Interviewer: The target is the 10 kDa chaperonin: MFKPVNRHILIDVNRNEEDGVSSIILPEDYKPQQQKHSVVKVLNKSEDVKFDVLVGSKIVVDSSMIEEIVINNTIYNIILENYVVGVL

The starting nanobody, numbered sequentially, is: DVQLVESGGGLVQPGGSLRLSCAASGRTSSIYVMGWFRQAPGKEREFVVAISRSGLIMDAVSLEGRFTISRDNAKNTVYLQINSLRPEDTAVYYCASARKRSGVNYAEGGVYDYWGQGTLVTVSS

The two are predicted to dock like this:
């Protein structure tokens, strides 16, 4: 089991992505507004995370700060606690 | 659905190099990982290498870095560069793609959603 350290939180971001972007005709100046925040599930957390959160609960995070790492051919998603903006 | 078409296989000499291509079409935005597997005659299919959409590389340690994966996002294509070819590299090489699943092992073929038909690489002296 991956155990995060140094204020990191292991999160579950499993989402299906849709195929349709390549067929979309976009206006010249189109800049789609990306979802800045995501609701994700806590899988594990570092002991030194300072706010109260339970494994299995959902948190709201800055989507741009989610990091992907690979360990033994397994991809994990982690985030530093200071990019969590809420607990649900 | 996703369609995968491999190309670039053929007969090569030991010590040579070969570049395989895998072109994806259809619902390509659903692809998170593209990988290469191979199956030699009479053997189980084995993992070679994979790359995520973000550029994370997963490889089989036993192949000692002789296999390099790269991708061209504009063409929805991944490439497998095989260097220092050996007779034991003779196999059908399969391209596969998978959607995003956190915490799954992408060296395992069962996590892949779509497979190509394969391209044969023969290494003979």
């Amino acid at each position: 089991m991956f155990k995060p350290v140094n204020r990191h939180i292991l999160i579950d971001v499993n989402r299906n992505e849709e195929d349709g972007v390549s067929s979309i005709i976009l206006p010249e100046d189109y800049k789609p507004q990306q979802q800045k925040h995501s609701v994700v599930k806590v899988l594990n957390k570092s002991e030194d995370v300072k706010f109260d959160v339970l494994v299995g609960s959902k948190i709201v995070v800055d989507s741009s700060m989610i990091e992907e790492i690979v360990i033994n051919n397994t991809i994990y998603n982690i985030i530093l606690e200071n990019y969590v903006v809420g607990v649900l | 659905d996703v369609q995968l078409v491999e190309s670039g296989g053929g007969l090569v000499q030991p010590g040579g190099s070969l570049r395989l291509s895998c072109a994806a079409s259809g619902r390509t935005s659903s692809i998170y990982v593209m990988g290469w597997f191979r199956q030699a005659p009479g053997k189980e299919r084995e993992f070679v290498v994979a790359i995520s959409r973000s550029g994370l590389i997963m490889d089989a340690v036993s192949l000692e870095g002789r296999f390099t994966i790269s991708r061209d996002n504009a063409k929805n294509t991944v490439y497998l560069q095989i260097n220092s070819l050996r007779p034991e590299d003779t196999a059908v090489y399969y391209c596969a793609s998978a959607r995003k699943r956190s915490g799954v092992n992408y060296a395992e073929g069962g996590v892949y959603d779509y497979w190509g038909q394969g391209t044969l690489v023969t290494v003979s002296s």

Designer: Every structure and outcome here is a computed prediction, with no measured affinity behind it.

Interviewer: What would you expect the binder mutations G26T and A107R to do to binding?

Designer: Probably weaken it. G26 in CDR1 has no lasting contact, while A107 in CDR3 rests against target N73. Arginine may be too bulky there, but this mutant has no reliable pose to show it.

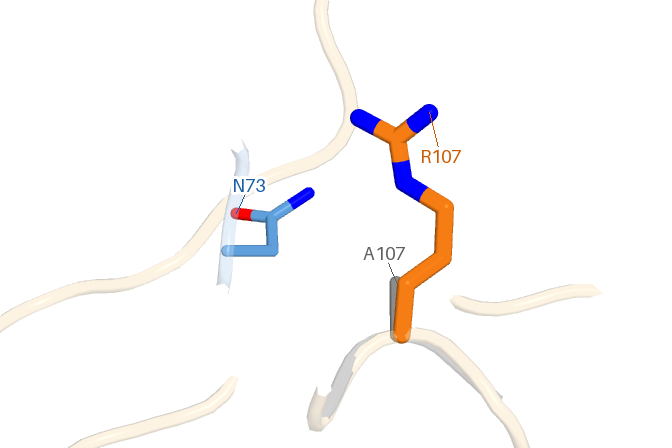
A107R overlaid on the earlier pose near N73, with the old side chain gray, the new orange and target residues blue. In every panel, a dashed line is a polar contact in that particular model; the description keeps to bonds found in a majority of the models.

Interviewer: Do G26N, I57T and S102D make a better binder?

Designer: No, it's predicted to be no different. In CDR3, position 102 trades a hydrogen bond to target N77 for one to V13's backbone, but puts negative charge beside D12. The other positions contribute little before or after.

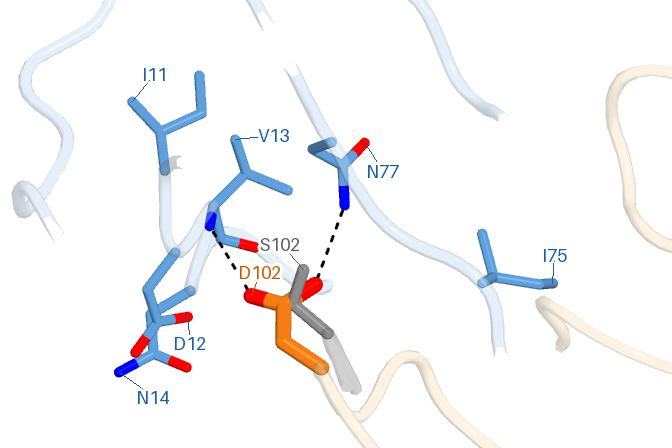
S102D near target D12, V13 and N77.

Interviewer: Is S29G harmful or helpful?

Designer: Roughly neutral, as modelled. This CDR1 serine only grazes target D19 and G20, and glycine grazes V21, so little seems at stake.

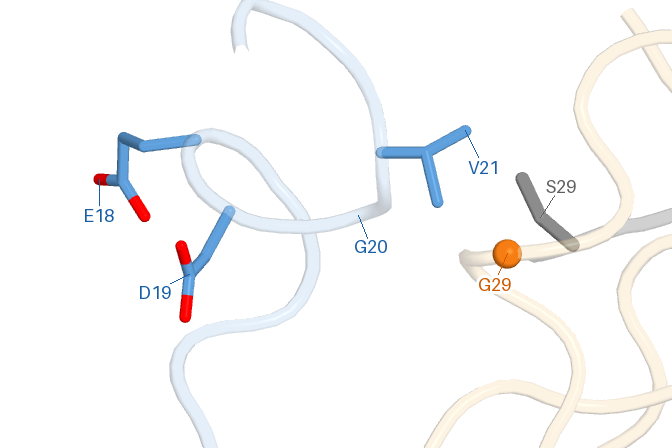
S29G near target D19, G20 and V21.

Interviewer: Does the T28S, Y32K, R101G mutant outperform the running best?

Designer: No, predicted performance is on par. Y32 in CDR1 hydrogen-bonds to target E68 and lies against I75. Lysine instead forms a salt bridge with E68 while binder K100 loses its own, perhaps an even exchange. Positions 28 and 101 remain marginal.

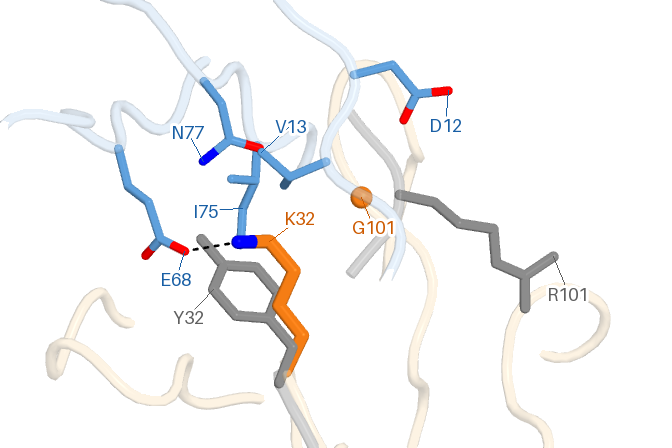
Y32K and R101G near target V13, E68 and I75, with the old binder overlaid on the new pose.

Interviewer: What should N105K do to binding?

Designer: Probably weaken it. N105 in CDR3 only brushes target N72, N73 and T74, and lysine yields no dependable pose, so the contacts don't explain the loss.

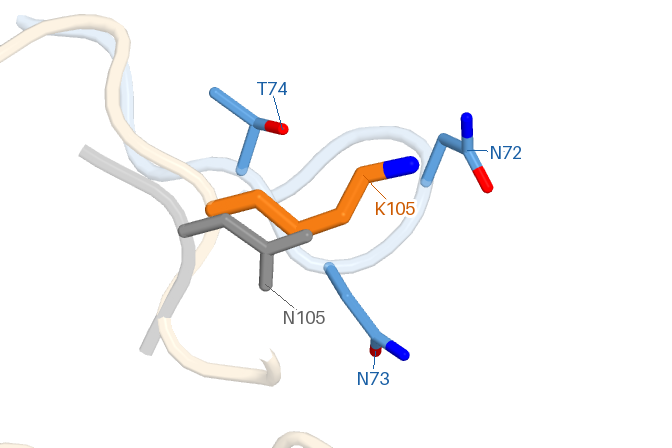
N105K near target N72, N73 and T74.

Interviewer: Do S52N, L56Y and S102A improve the binder?

Designer: No, it's predicted to be worse. In CDR2, S52 skims target I75, and L56 sits against E68, V70 and I75. Larger residues might crowd that patch, and alanine cannot keep S102's hydrogen bond to N77, but the pose is too uncertain to assign blame.

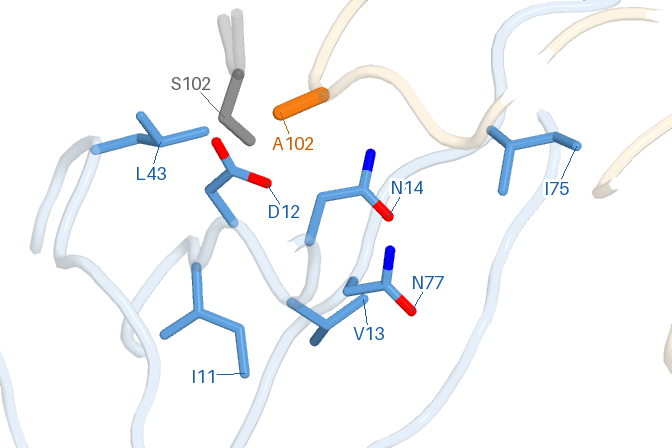
S102A near target D12, V13 and N77.

Interviewer: Are R101K, S102G and Y106K harmful or helpful?

Designer: Harmful, by prediction, with no trustworthy pose. Binder R101 hardly touches the target, but S102 bonds to N77, and Y106 covers I75 while pairing backbones with N73. Losing the ring or loosening CDR3 with glycine could each matter.

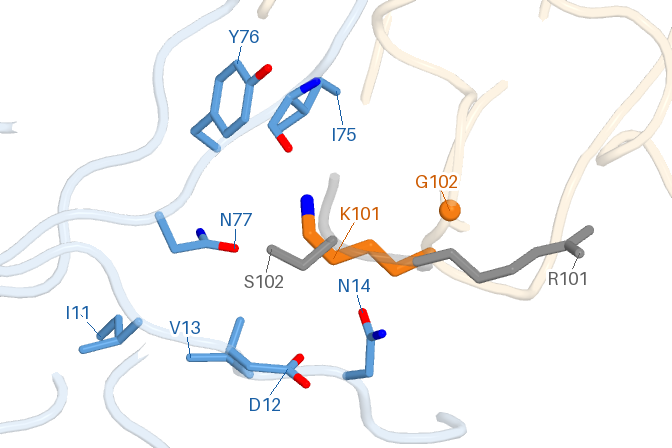
R101K and S102G overlaid on the earlier pose near target N14, I75 and N77.

Interviewer: Does the R27N, S30R, S52T mutant beat the running best?

Designer: No, it's computed to be level. Positions 27 and 30 stay unengaged. Threonine's extra methyl lets T52 settle against target I75, but binder L56 loses that contact, possibly cancelling any gain.

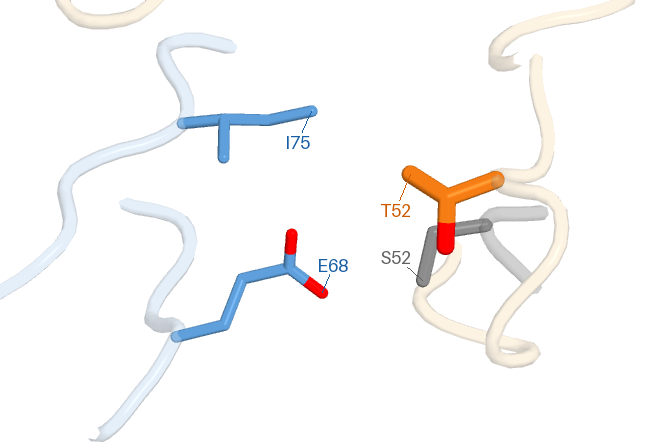
S52T near target E68 and I75.

Interviewer: What do you expect from R27T and I57V?

Designer: Probably no change in binding. Position 27 still has no stable partner, and valine, like isoleucine, merely grazes target V70.

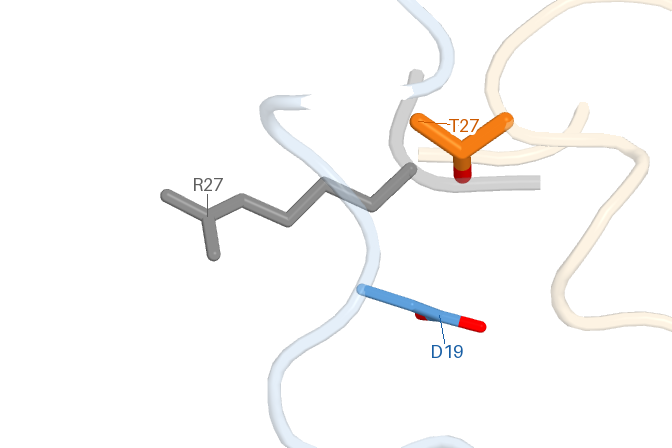
R27T near target D19.

Interviewer: Does L56I make a better binder?

Designer: No, the prediction is much the same. These similarly sized hydrophobic residues both meet target E68, V70 and I75. The starting design remains the running best.

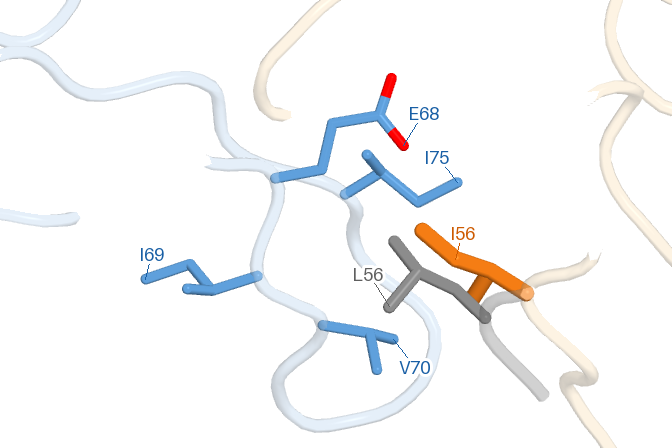
L56I near target E68, V70 and I75.

Interviewer: Do S52F, S54N and Y106L harm or help the complex?

Designer: They're predicted to harm it, leaving no convincing pose. Phenylalanine may crowd target I75, asparagine may disturb S54's hydrogen bond to E68, and leucine removes the ring covering I75. Their effects can't be separated.

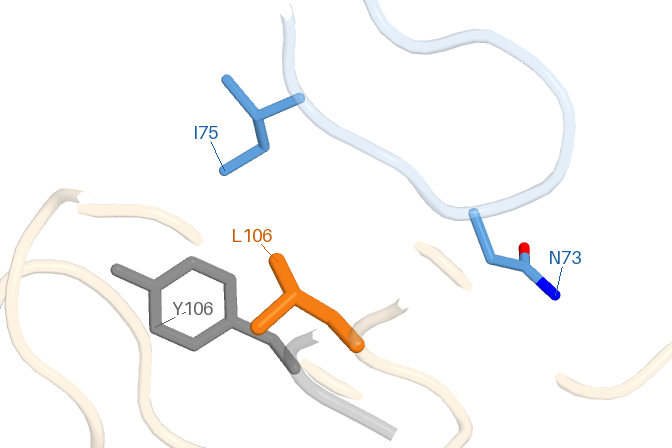
Y106L near target N73 and I75.

Interviewer: Does K100Y outperform the running best?

Designer: Yes, in the predictions, so it's carried forward. This CDR3 lysine touches target V13 and forms a salt bridge with E68. Tyrosine instead leans on R15, hydrogen-bonds to N77, and bonds to N16 through its backbone. Binder Y32 and R53 also engage R15. A broad ring with a polar tip apparently suits this site better than a positive charge.

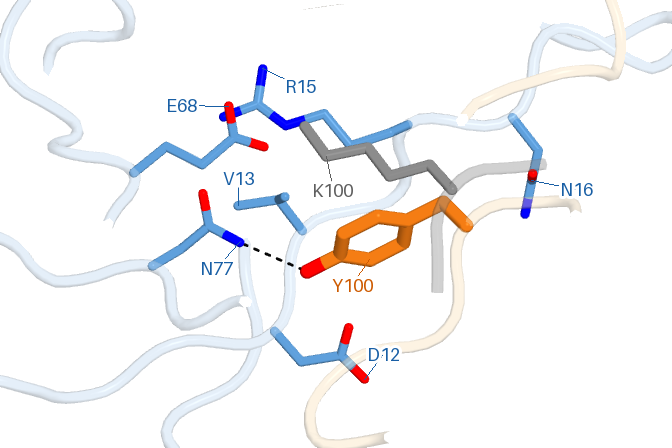
K100Y near target V13, R15, N16, E68 and N77.

Interviewer: What would you expect S29Q, L56K and M58L to do to binding?

Designer: Probably strengthen it, and this becomes the running best. K56 gives up target I75 but stays against V70 and hydrogen-bonds to E68's backbone. L58 keeps N73 and I75 while losing V70, and Q29 remains peripheral. Binder Y32 gains contacts with V13, E68 and N77 as the new R15 contacts fade. No single mutation can claim the credit.

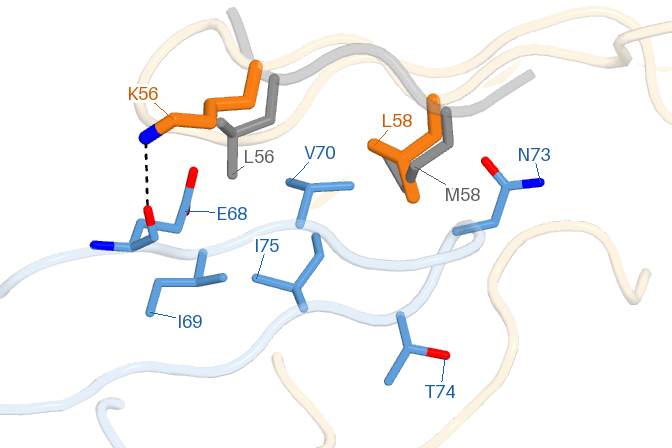
L56K and M58L near target E68, V70, N73 and I75.

Interviewer: Does Y100R make this a better binder?

Designer: No, a far worse one, as modelled. Y100 now nestles among target D12, V13, I75 and N77, hydrogen-bonding to the backbones of I75 and N77. Arginine keeps V13 and forms a salt bridge with E68, but loses the rest, and binder Y32 lets go of V13 and N77. The ring seems to support its neighbours as well.

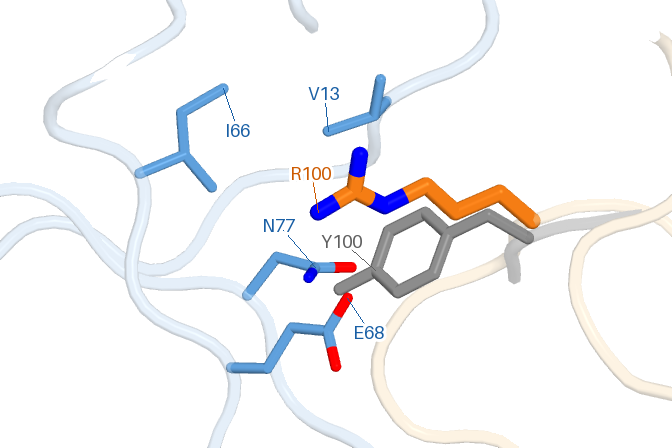
Y100R near target V13, E68 and N77, with the old binder overlaid on the new pose.

Interviewer: Are Q29S, L58M and Y100K harmful or helpful?

Designer: Very harmful, by prediction. S29 makes no lasting contact, and M58 touches the same residues as leucine. K100 regains the salt bridge to target E68 but loses the ring's contacts with D12, I75 and N77. The resemblance to Y100R suggests position 100 is the main cause.

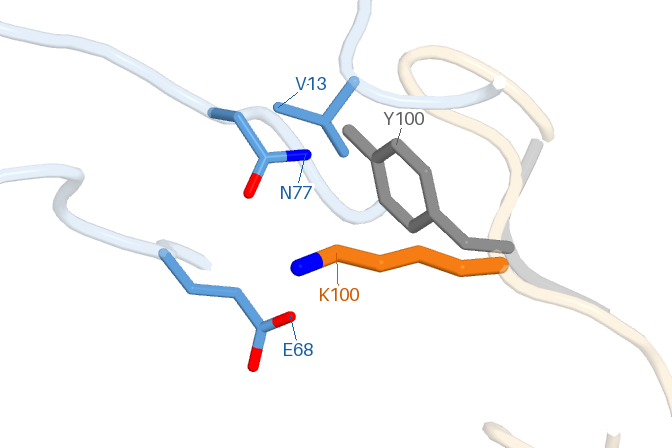
Y100K near target V13, E68 and N77, with the old binder overlaid on the new pose.

Interviewer: Does the R53H, K56W mutant outperform the running best?

Designer: No, it's predicted to underperform. In CDR2, H53 hydrogen-bonds to target R15, which arginine only brushed. W56 lies against E68 and V70 but lacks lysine's bond to E68's backbone, and binder Y100 loses a backbone bond to N14. Those losses may outweigh the gain.

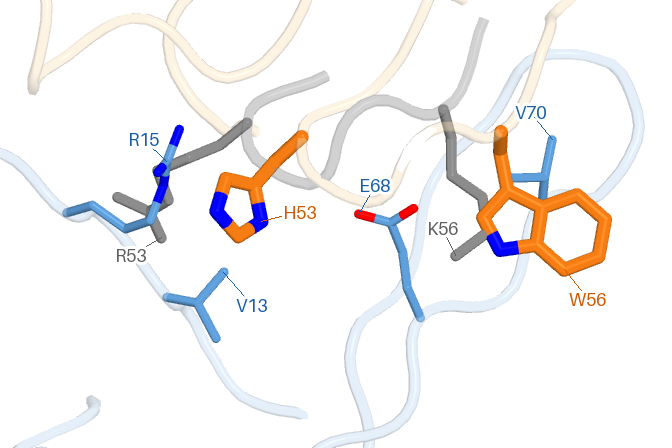
K56W and R53H near target R15, E68 and V70.

Interviewer: What should S102I and V111P do to binding?

Designer: Probably strengthen it, so both stay. S102 by now only skims target L10, L43, I75 and Y76, whereas isoleucine fits against L10, L43 and Y76, plausibly burying hydrophobic surface. Binder R99 gains a hydrogen bond to N14, though K56, D59 and Y100 each lose one. Position 111 has no steady contact either way, but proline could help by stiffening CDR3.

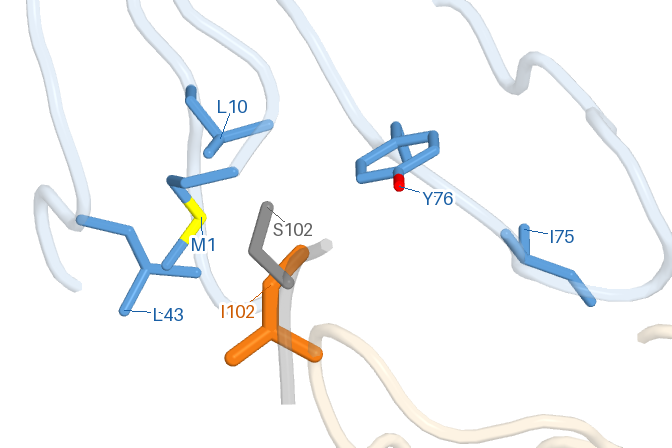
S102I near target L10, L43 and Y76.

Interviewer: Which design is best overall?

Designer: That last mutant, carrying S29Q, L56K, M58L, K100Y, S102I and V111P. It's predicted to bind far better than the start, with moderate confidence in the interface.

Its sequence is: DVQLVESGGGLVQPGGSLRLSCAASGRTQSIYVMGWFRQAPGKEREFVVAISRSGKILDAVSLEGRFTISRDNAKNTVYLQINSLRPEDTAVYYCASARYRIGVNYAEGGPYDYWGQGTLVTVSS

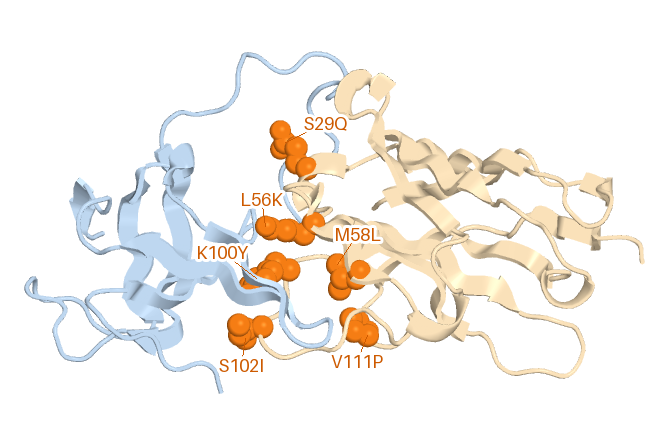
The final complex, with the target pale blue, the binder pale orange and mutated side chains as orange spheres.

Interviewer: What does this target want from a binder?

Designer: Most clearly, the predictions favor tyrosine at binder position 100, against target D12, V13, N14 and I75. Less directly, they favor a hydrophobic residue at 102 for L10, L43 and Y76. The best design surrounds target E68 with hydrogen-bonding side chains at 32, 52 and 54, covers V70 and N73 with K56 and L58, and holds Y106 against I75 while pairing its backbone with N73. CDR1 positions 27 to 30 appear tolerant.

They disfavor lysine or arginine at 100, despite the salt bridge, and lysine at 105. Aromatics at 52 or 56, replacements for Y106 and arginine at 107 also look risky, though each appears only alongside other mutations.